Recognition of acetophenone carboxylase by a helical minibinder

A tryptophan set in a loop is the most distinctive residue of this site on acetophenone carboxylase from Pseudomonadota. The rest of the surface, mostly strands and loops, mixes nonpolar side chains with polar and charged ones. The binder is a protein of 94 residues. All structures and changes in binding described here are computed, and none has been tested by experiment.

The target sequence, possibly one domain of the enzyme: MSKRISPTLNLDDKAGRQFICCASCGAGLVEFGGETHWKDNVPVKVSAVAGLHGWSKSVQPDLQLREFSCPECGHLLDSETGLPEDPYLYDVVNP

The starting binder: GKEYYNFDYEEDIKIIDELHEKLVNAKSEEEIQKVLDYVRENYDELKKLRFDLKNYLMDVAQDPDASEEEISDLLIAAIKLDDILHYYKRRKNQ

The predicted pose of the binder on its target:
């Protein structure tokens, strides 16, 4: 059984256990209900916000764009911005 | 409709743009503090807006009919909102 929980993620039941999975290819990213967030289990590409086409000015210097992708198919799963020392935004699944 | 976000492309981007512009161009501590007071008073709403905007952006980014301009506008708005909220959190801790 599969339930879409965001534009890019599914919650899948696999043999009585629940996994957060890539909605594009079905790859299991992390088991639901544990202490590990799926963002800690996938590739992350980091680039400077200052270099983005169309960006002009920040309140804070040195902002980074972080892009999280599926390790199996490469689809973009989420993006966020923050300073290098900021933790990832750990959104709650199925609130 | 979409079950996991509620985002008004025209109105919400305008709100984010105006708030960010006020903060970036503030010329005094008083002007900065007025913006931060607004963020504090509306913090839960702005966090919800960030969540909705990110989901909307991810949905639009998968749409083959979406324009590059629309995707770029949404990404820029998301960065502005993150910039605002991270700055607020940093100032609050000082």

In the starting model, binder helices 1 and 3 meet the target loop that carries W55, V59 and Q60, while helix 2 lies against target P7 and D78. Each mutant is compared with the parent sequence, the best design so far, and its replacements are carried forward only if predicted binding improves.

1. Versus the parent sequence, the Y4E mutant is predicted to be the weaker binder. Y4, in a loop near the binder's N terminus, rests on target R4, S6 and P7, whereas glutamate finds no lasting contact. Despite the target's arginine, this patch seems to suit a broad ring better than a negative charge.

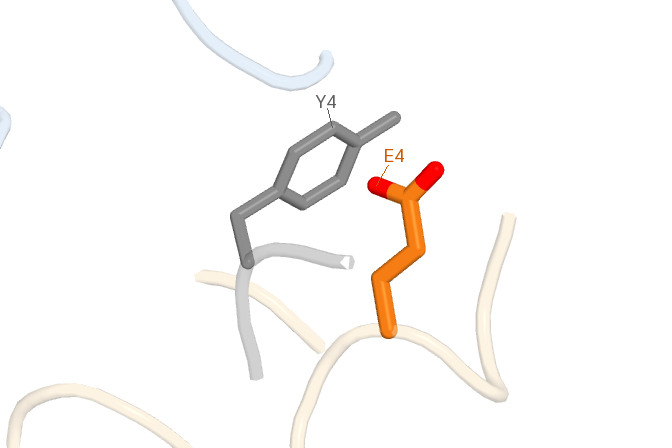
Y4E, with the old binder laid onto the new pose, the old side chain in gray and the new in orange; target residues, blue in close-ups, are too distant to be drawn. Only one of the repeated predictions is pictured each time, with dashes for its possible hydrogen bonds; the description keeps to bonds found in a majority of the models.

2. With D59M, Y87T and R90S, predicted binding goes down. In binder helix 2, methionine touches target P7 as aspartate does. In helix 3, threonine still reaches target V59 and Q60, but serine gives up the arginine's contact with target L83 and its salt bridges to E85 and D86. Lost charge pairing is a plausible cause, although the replacements are not separated here.

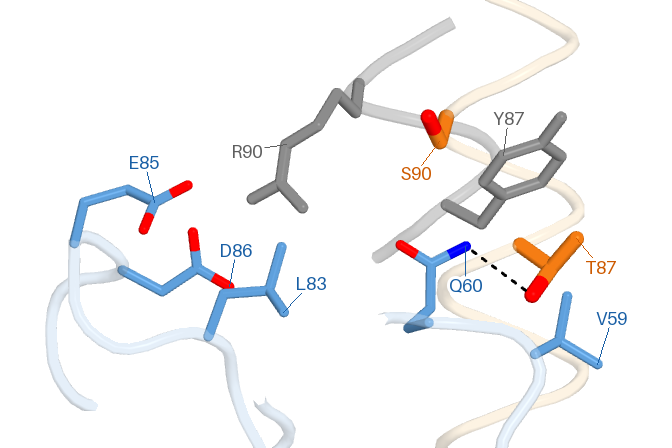
Y87T and R90S with target V59, Q60, L83, E85 and D86.

3. Taken together, D82S, D83H and Y87H appear to disfavor binding in the model. All lie in helix 3. Serine preserves the hydrogen bonds to target T81. Binder D83, however, hydrogen-bonds to target Q60 and the backbone of V59 and Q60, and histidine only grazes that loop. Binder H87 also loses the tyrosine's hold there, suggesting a looser grip on the loop as a whole.

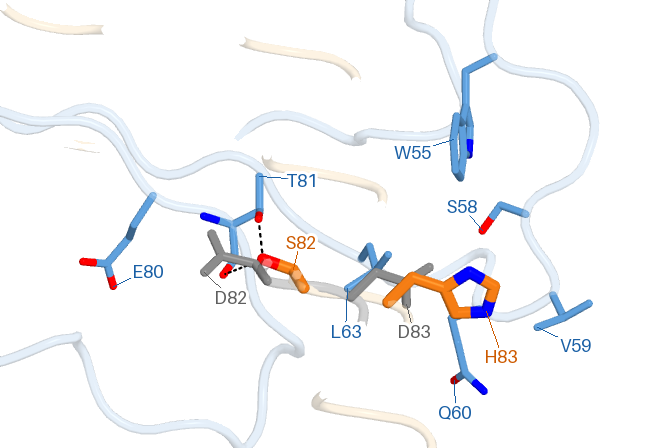
D83H and D82S with target W55, V59, Q60 and T81.

4. Against the parent sequence, the mutant bearing V24L, N55M and D83L is expected to bind more weakly. Binder L24, in helix 1, keeps target V59 but loses K57, while binder M55, in helix 2, touches target S6 as well as P7. Leucine at binder position 83 exchanges the aspartate's hydrogen bonds for packing against target W55, L63 and T81, and the binder shifts. The new packing apparently does not repay what is lost.

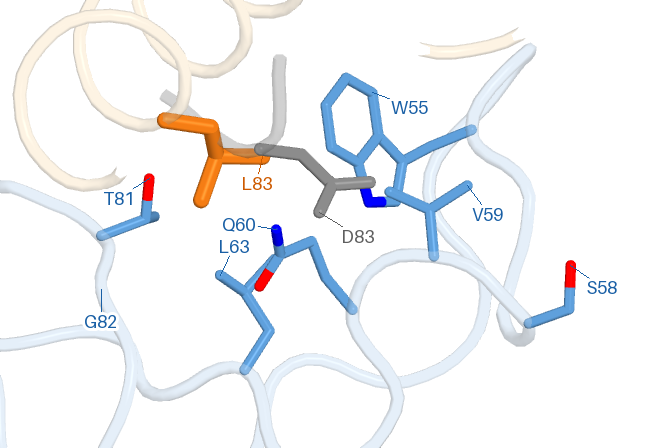
D83L with target W55, V59, Q60, L63 and T81.

5. For F51M, computed binding falls. Either side chain at this helix 2 position only brushes target D91. Elsewhere, binder R50 loses target L89 and binder M58 gains target T8, among other changes, but the contacts offer no clear explanation.

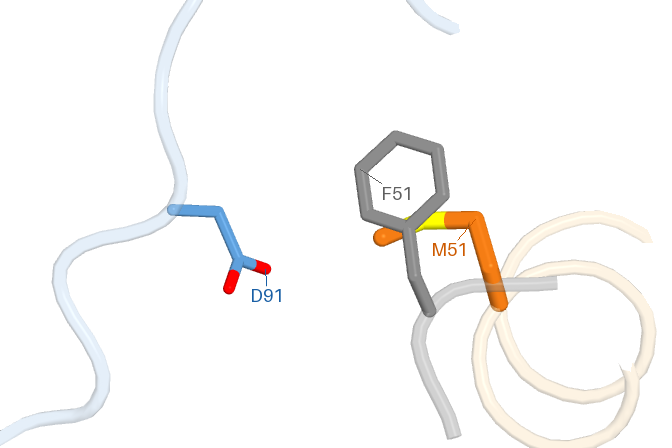
F51M beside target D91.

6. On its own, D83T is predicted to disfavor binding. Threonine lies against target W55 and P61 without the aspartate's hydrogen bonds to V59 and Q60, and binder I76 and I79 lose contact with target W55. Polarity alone seems insufficient: a carboxylate can accept hydrogen bonds from successive backbone NH groups in a way that a hydroxyl cannot readily copy.

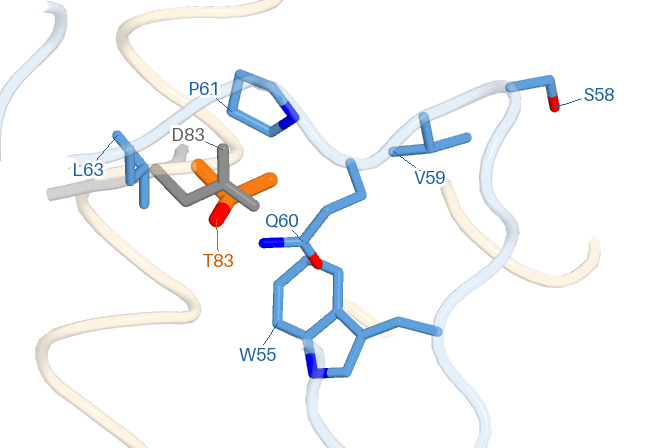
D83T with target W55, V59, Q60 and P61.

7. Relative to the parent sequence, M58Y gives the weaker binder in the model. The helix 2 methionine fits against target P7, L76 and D78. Tyrosine keeps target P7, adds T8 and hydrogen-bonds to H75, but leaves L76 and D78, while binder Q62 loses its hydrogen bond to the target P7 backbone. A flexible nonpolar chain probably fits here better than a rigid ring.

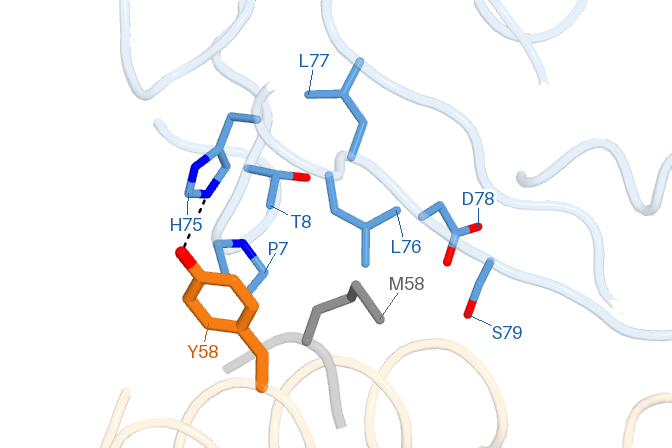
M58Y with target P7, T8, H75, L76 and D78.

8. With R90T, predicted binding declines. The helix 3 arginine lies along target L83 and forms salt bridges with E85 and D86, whereas threonine scarcely reaches Q60 and L83. As with the earlier serine, the likely shortcoming is a side chain with neither the length nor the charge to engage this acidic loop.

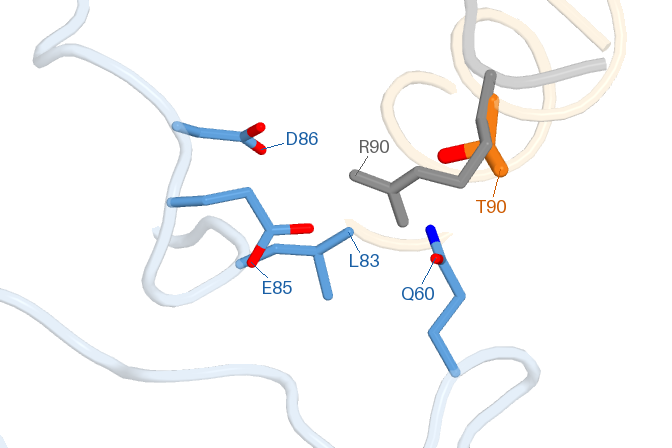
R90T with target Q60, L83, E85 and D86.

9. Taken alone, D83M appears to weaken modeled binding. Methionine contacts target W55, Q60 and L63, but the aspartate's hydrogen bonds vanish and the binder changes position. A new salt bridge from binder R50 to target D78 does not make up the difference. Histidine, leucine, threonine and methionine all forfeit the same hydrogen bonds, which points to those bonds as the aspartate's main contribution.

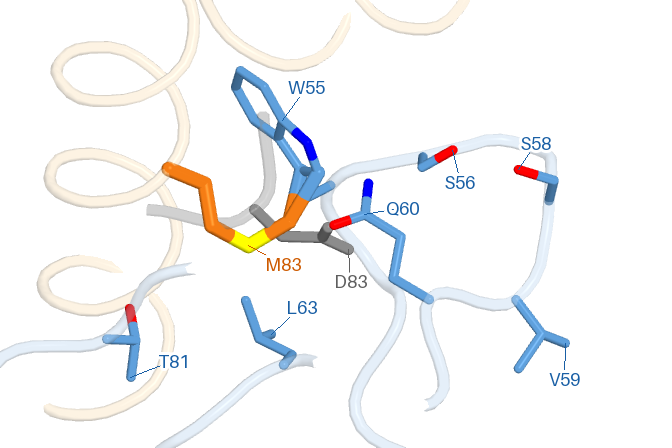
D83M with target W55, V59, Q60 and L63.

10. Versus the parent sequence, the M58D mutant is predicted to be a far weaker binder. It cannot be placed reliably on the target, so its contacts are unknown. The replacement removes the methionine's packing against target P7, L76 and D78, and presumably brings a negative charge into a partly nonpolar site beside that target aspartate.

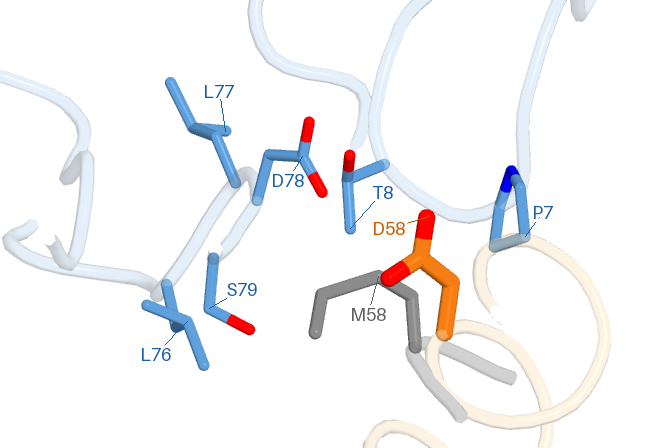
M58D, laid onto the earlier design's pose, with target P7, L76 and D78.

11. For H20L, computed binding drops sharply. H20, in binder helix 1, leans on target W55, and the leucine mutant has no dependable bound arrangement. A flat, polar ring may suit the tryptophan better than a branched aliphatic group, but without a reliable structure this remains conjecture.

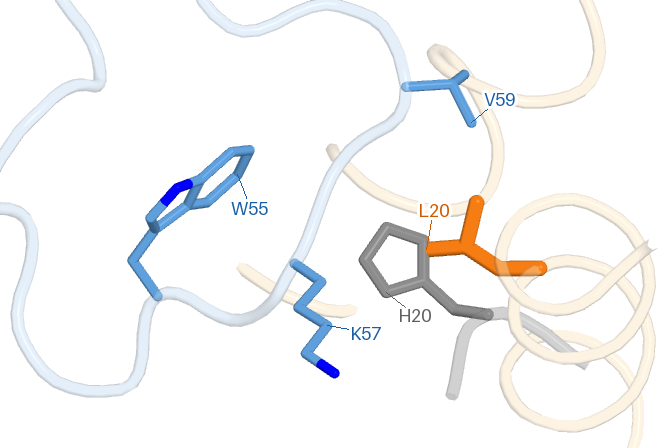
H20L with target W55, K57 and V59.

12. By itself, I76F is predicted to favor binding. The helix 3 isoleucine touches only target W55, while phenylalanine extends across L52, G54 and W55. The larger ring seems to cover the loop more fully, outweighing a lost hydrogen bond between binder D82 and target T81. I76F enters the parent sequence.

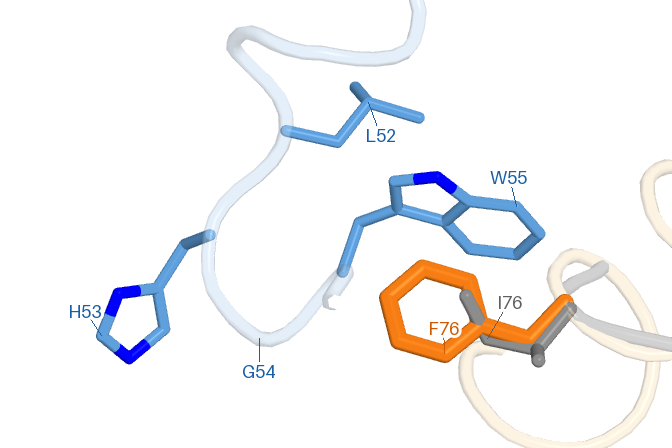
I76F with target L52, H53, G54 and W55.

13. Compared with the parent sequence, the mutant combining F76I, K80L and H86Y is expected to bind less well. In helix 3, the restored isoleucine only skims target W55, and leucine contacts that tryptophan as lysine does. Tyrosine keeps the histidine's hydrogen bond to the target T81 backbone and trades target D86 for L63, G82 and L83. Removing the phenylalanine probably contributes, though binder D83 also loses hydrogen bonds to target Q60.

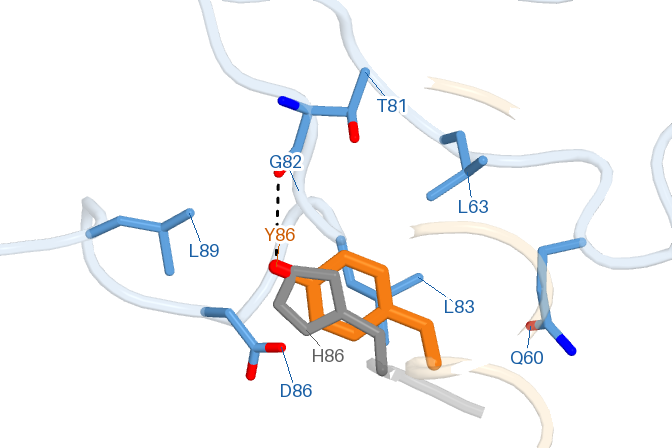
H86Y with target L63, T81, G82, L83 and D86.

14. With Y4F, predicted binding goes up. In the current parent, the loop tyrosine contacts target R4 and S6, whereas phenylalanine spans R4, I5, S6 and P7, although binder M58 loses its own contact with that proline. Without the hydroxyl, the ring may settle more closely along the target strand. Y4F joins I76F in the parent sequence.

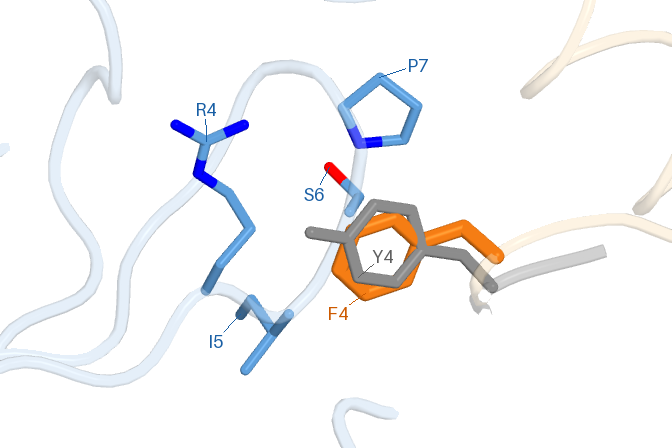
Y4F with target R4, I5, S6 and P7.

15. As a set, G1S, K54R and S72Q appear to favor binding in the model. The binder's first residue makes no steady contact in either form. In helix 2, arginine keeps the lysine's salt bridges to target D78 and D91, remains near the like-charged K39, and adds packing against L89. In helix 3, glutamine hydrogen-bonds to the target H53 backbone, where serine has no stable partner. Either gain could be responsible, and all three replacements are carried forward.

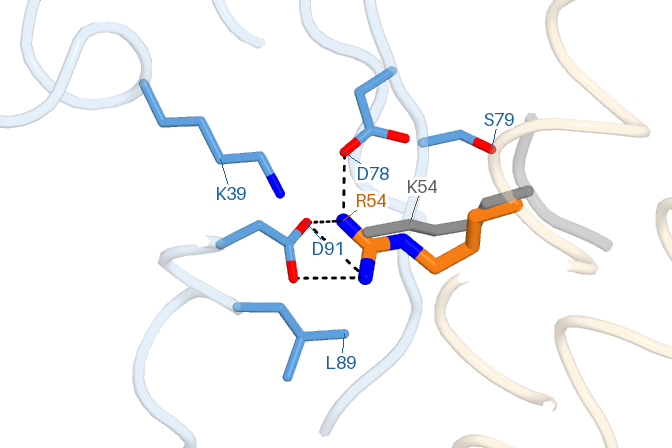
K54R with target K39, D78, L89 and D91.

16. Versus the parent sequence, the mutant with F4M, R54L and H86K is predicted to bind far more weakly. Methionine loses the ring's contacts along target R4 to P7. Leucine touches target E80 but cannot form the salt bridges to D78 and D91. Lysine pairs with target D86 at the expense of the hydrogen bond to the T81 backbone. Several anchors change at once, so no single replacement can be blamed.

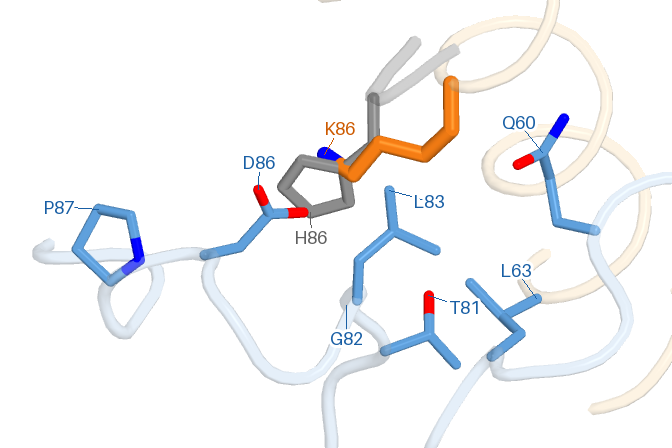
H86K with target Q60, T81, L83 and D86.

The best design is mutant 15, which carries G1S, Y4F, K54R, S72Q and I76F. It is predicted to bind far better than the starting binder, and its interface is modeled with confidence.

Its sequence: SKEFYNFDYEEDIKIIDELHEKLVNAKSEEEIQKVLDYVRENYDELKKLRFDLRNYLMDVAQDPDASEEEIQDLLFAAIKLDDILHYYKRRKNQ

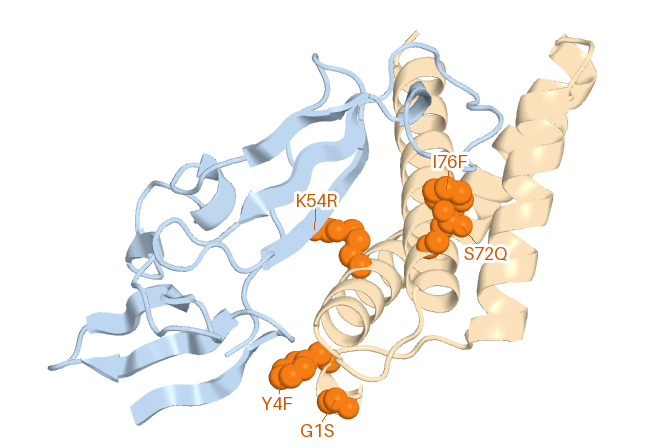
The final complex, with the target in pale blue, the binder in pale orange and the side chains that differ from the start as orange spheres.

The predictions favor a binder that holds the target's W55 loop with both rings and hydrogen bonds: phenylalanine at binder position 76, histidine at 20 and aspartate at 83. Along the target's N-terminal strand they prefer phenylalanine at binder position 4, and beside target L76 a flexible, nonpolar methionine at binder position 58. The target's acidic groups appear to call for long, positive side chains, with binder R54 facing target D78 and D91 and binder R90 facing target D86. Glutamine at binder position 72 may add a useful hydrogen bond, though its benefit is not separated from that of the accompanying replacements.

The same predictions argue against acidic residues at binder positions 4 and 58, tyrosine at 58, leucine at 20 and short neutral side chains at 90. At binder position 83, they consistently disfavor trading the aspartate's hydrogen bonds for packing alone.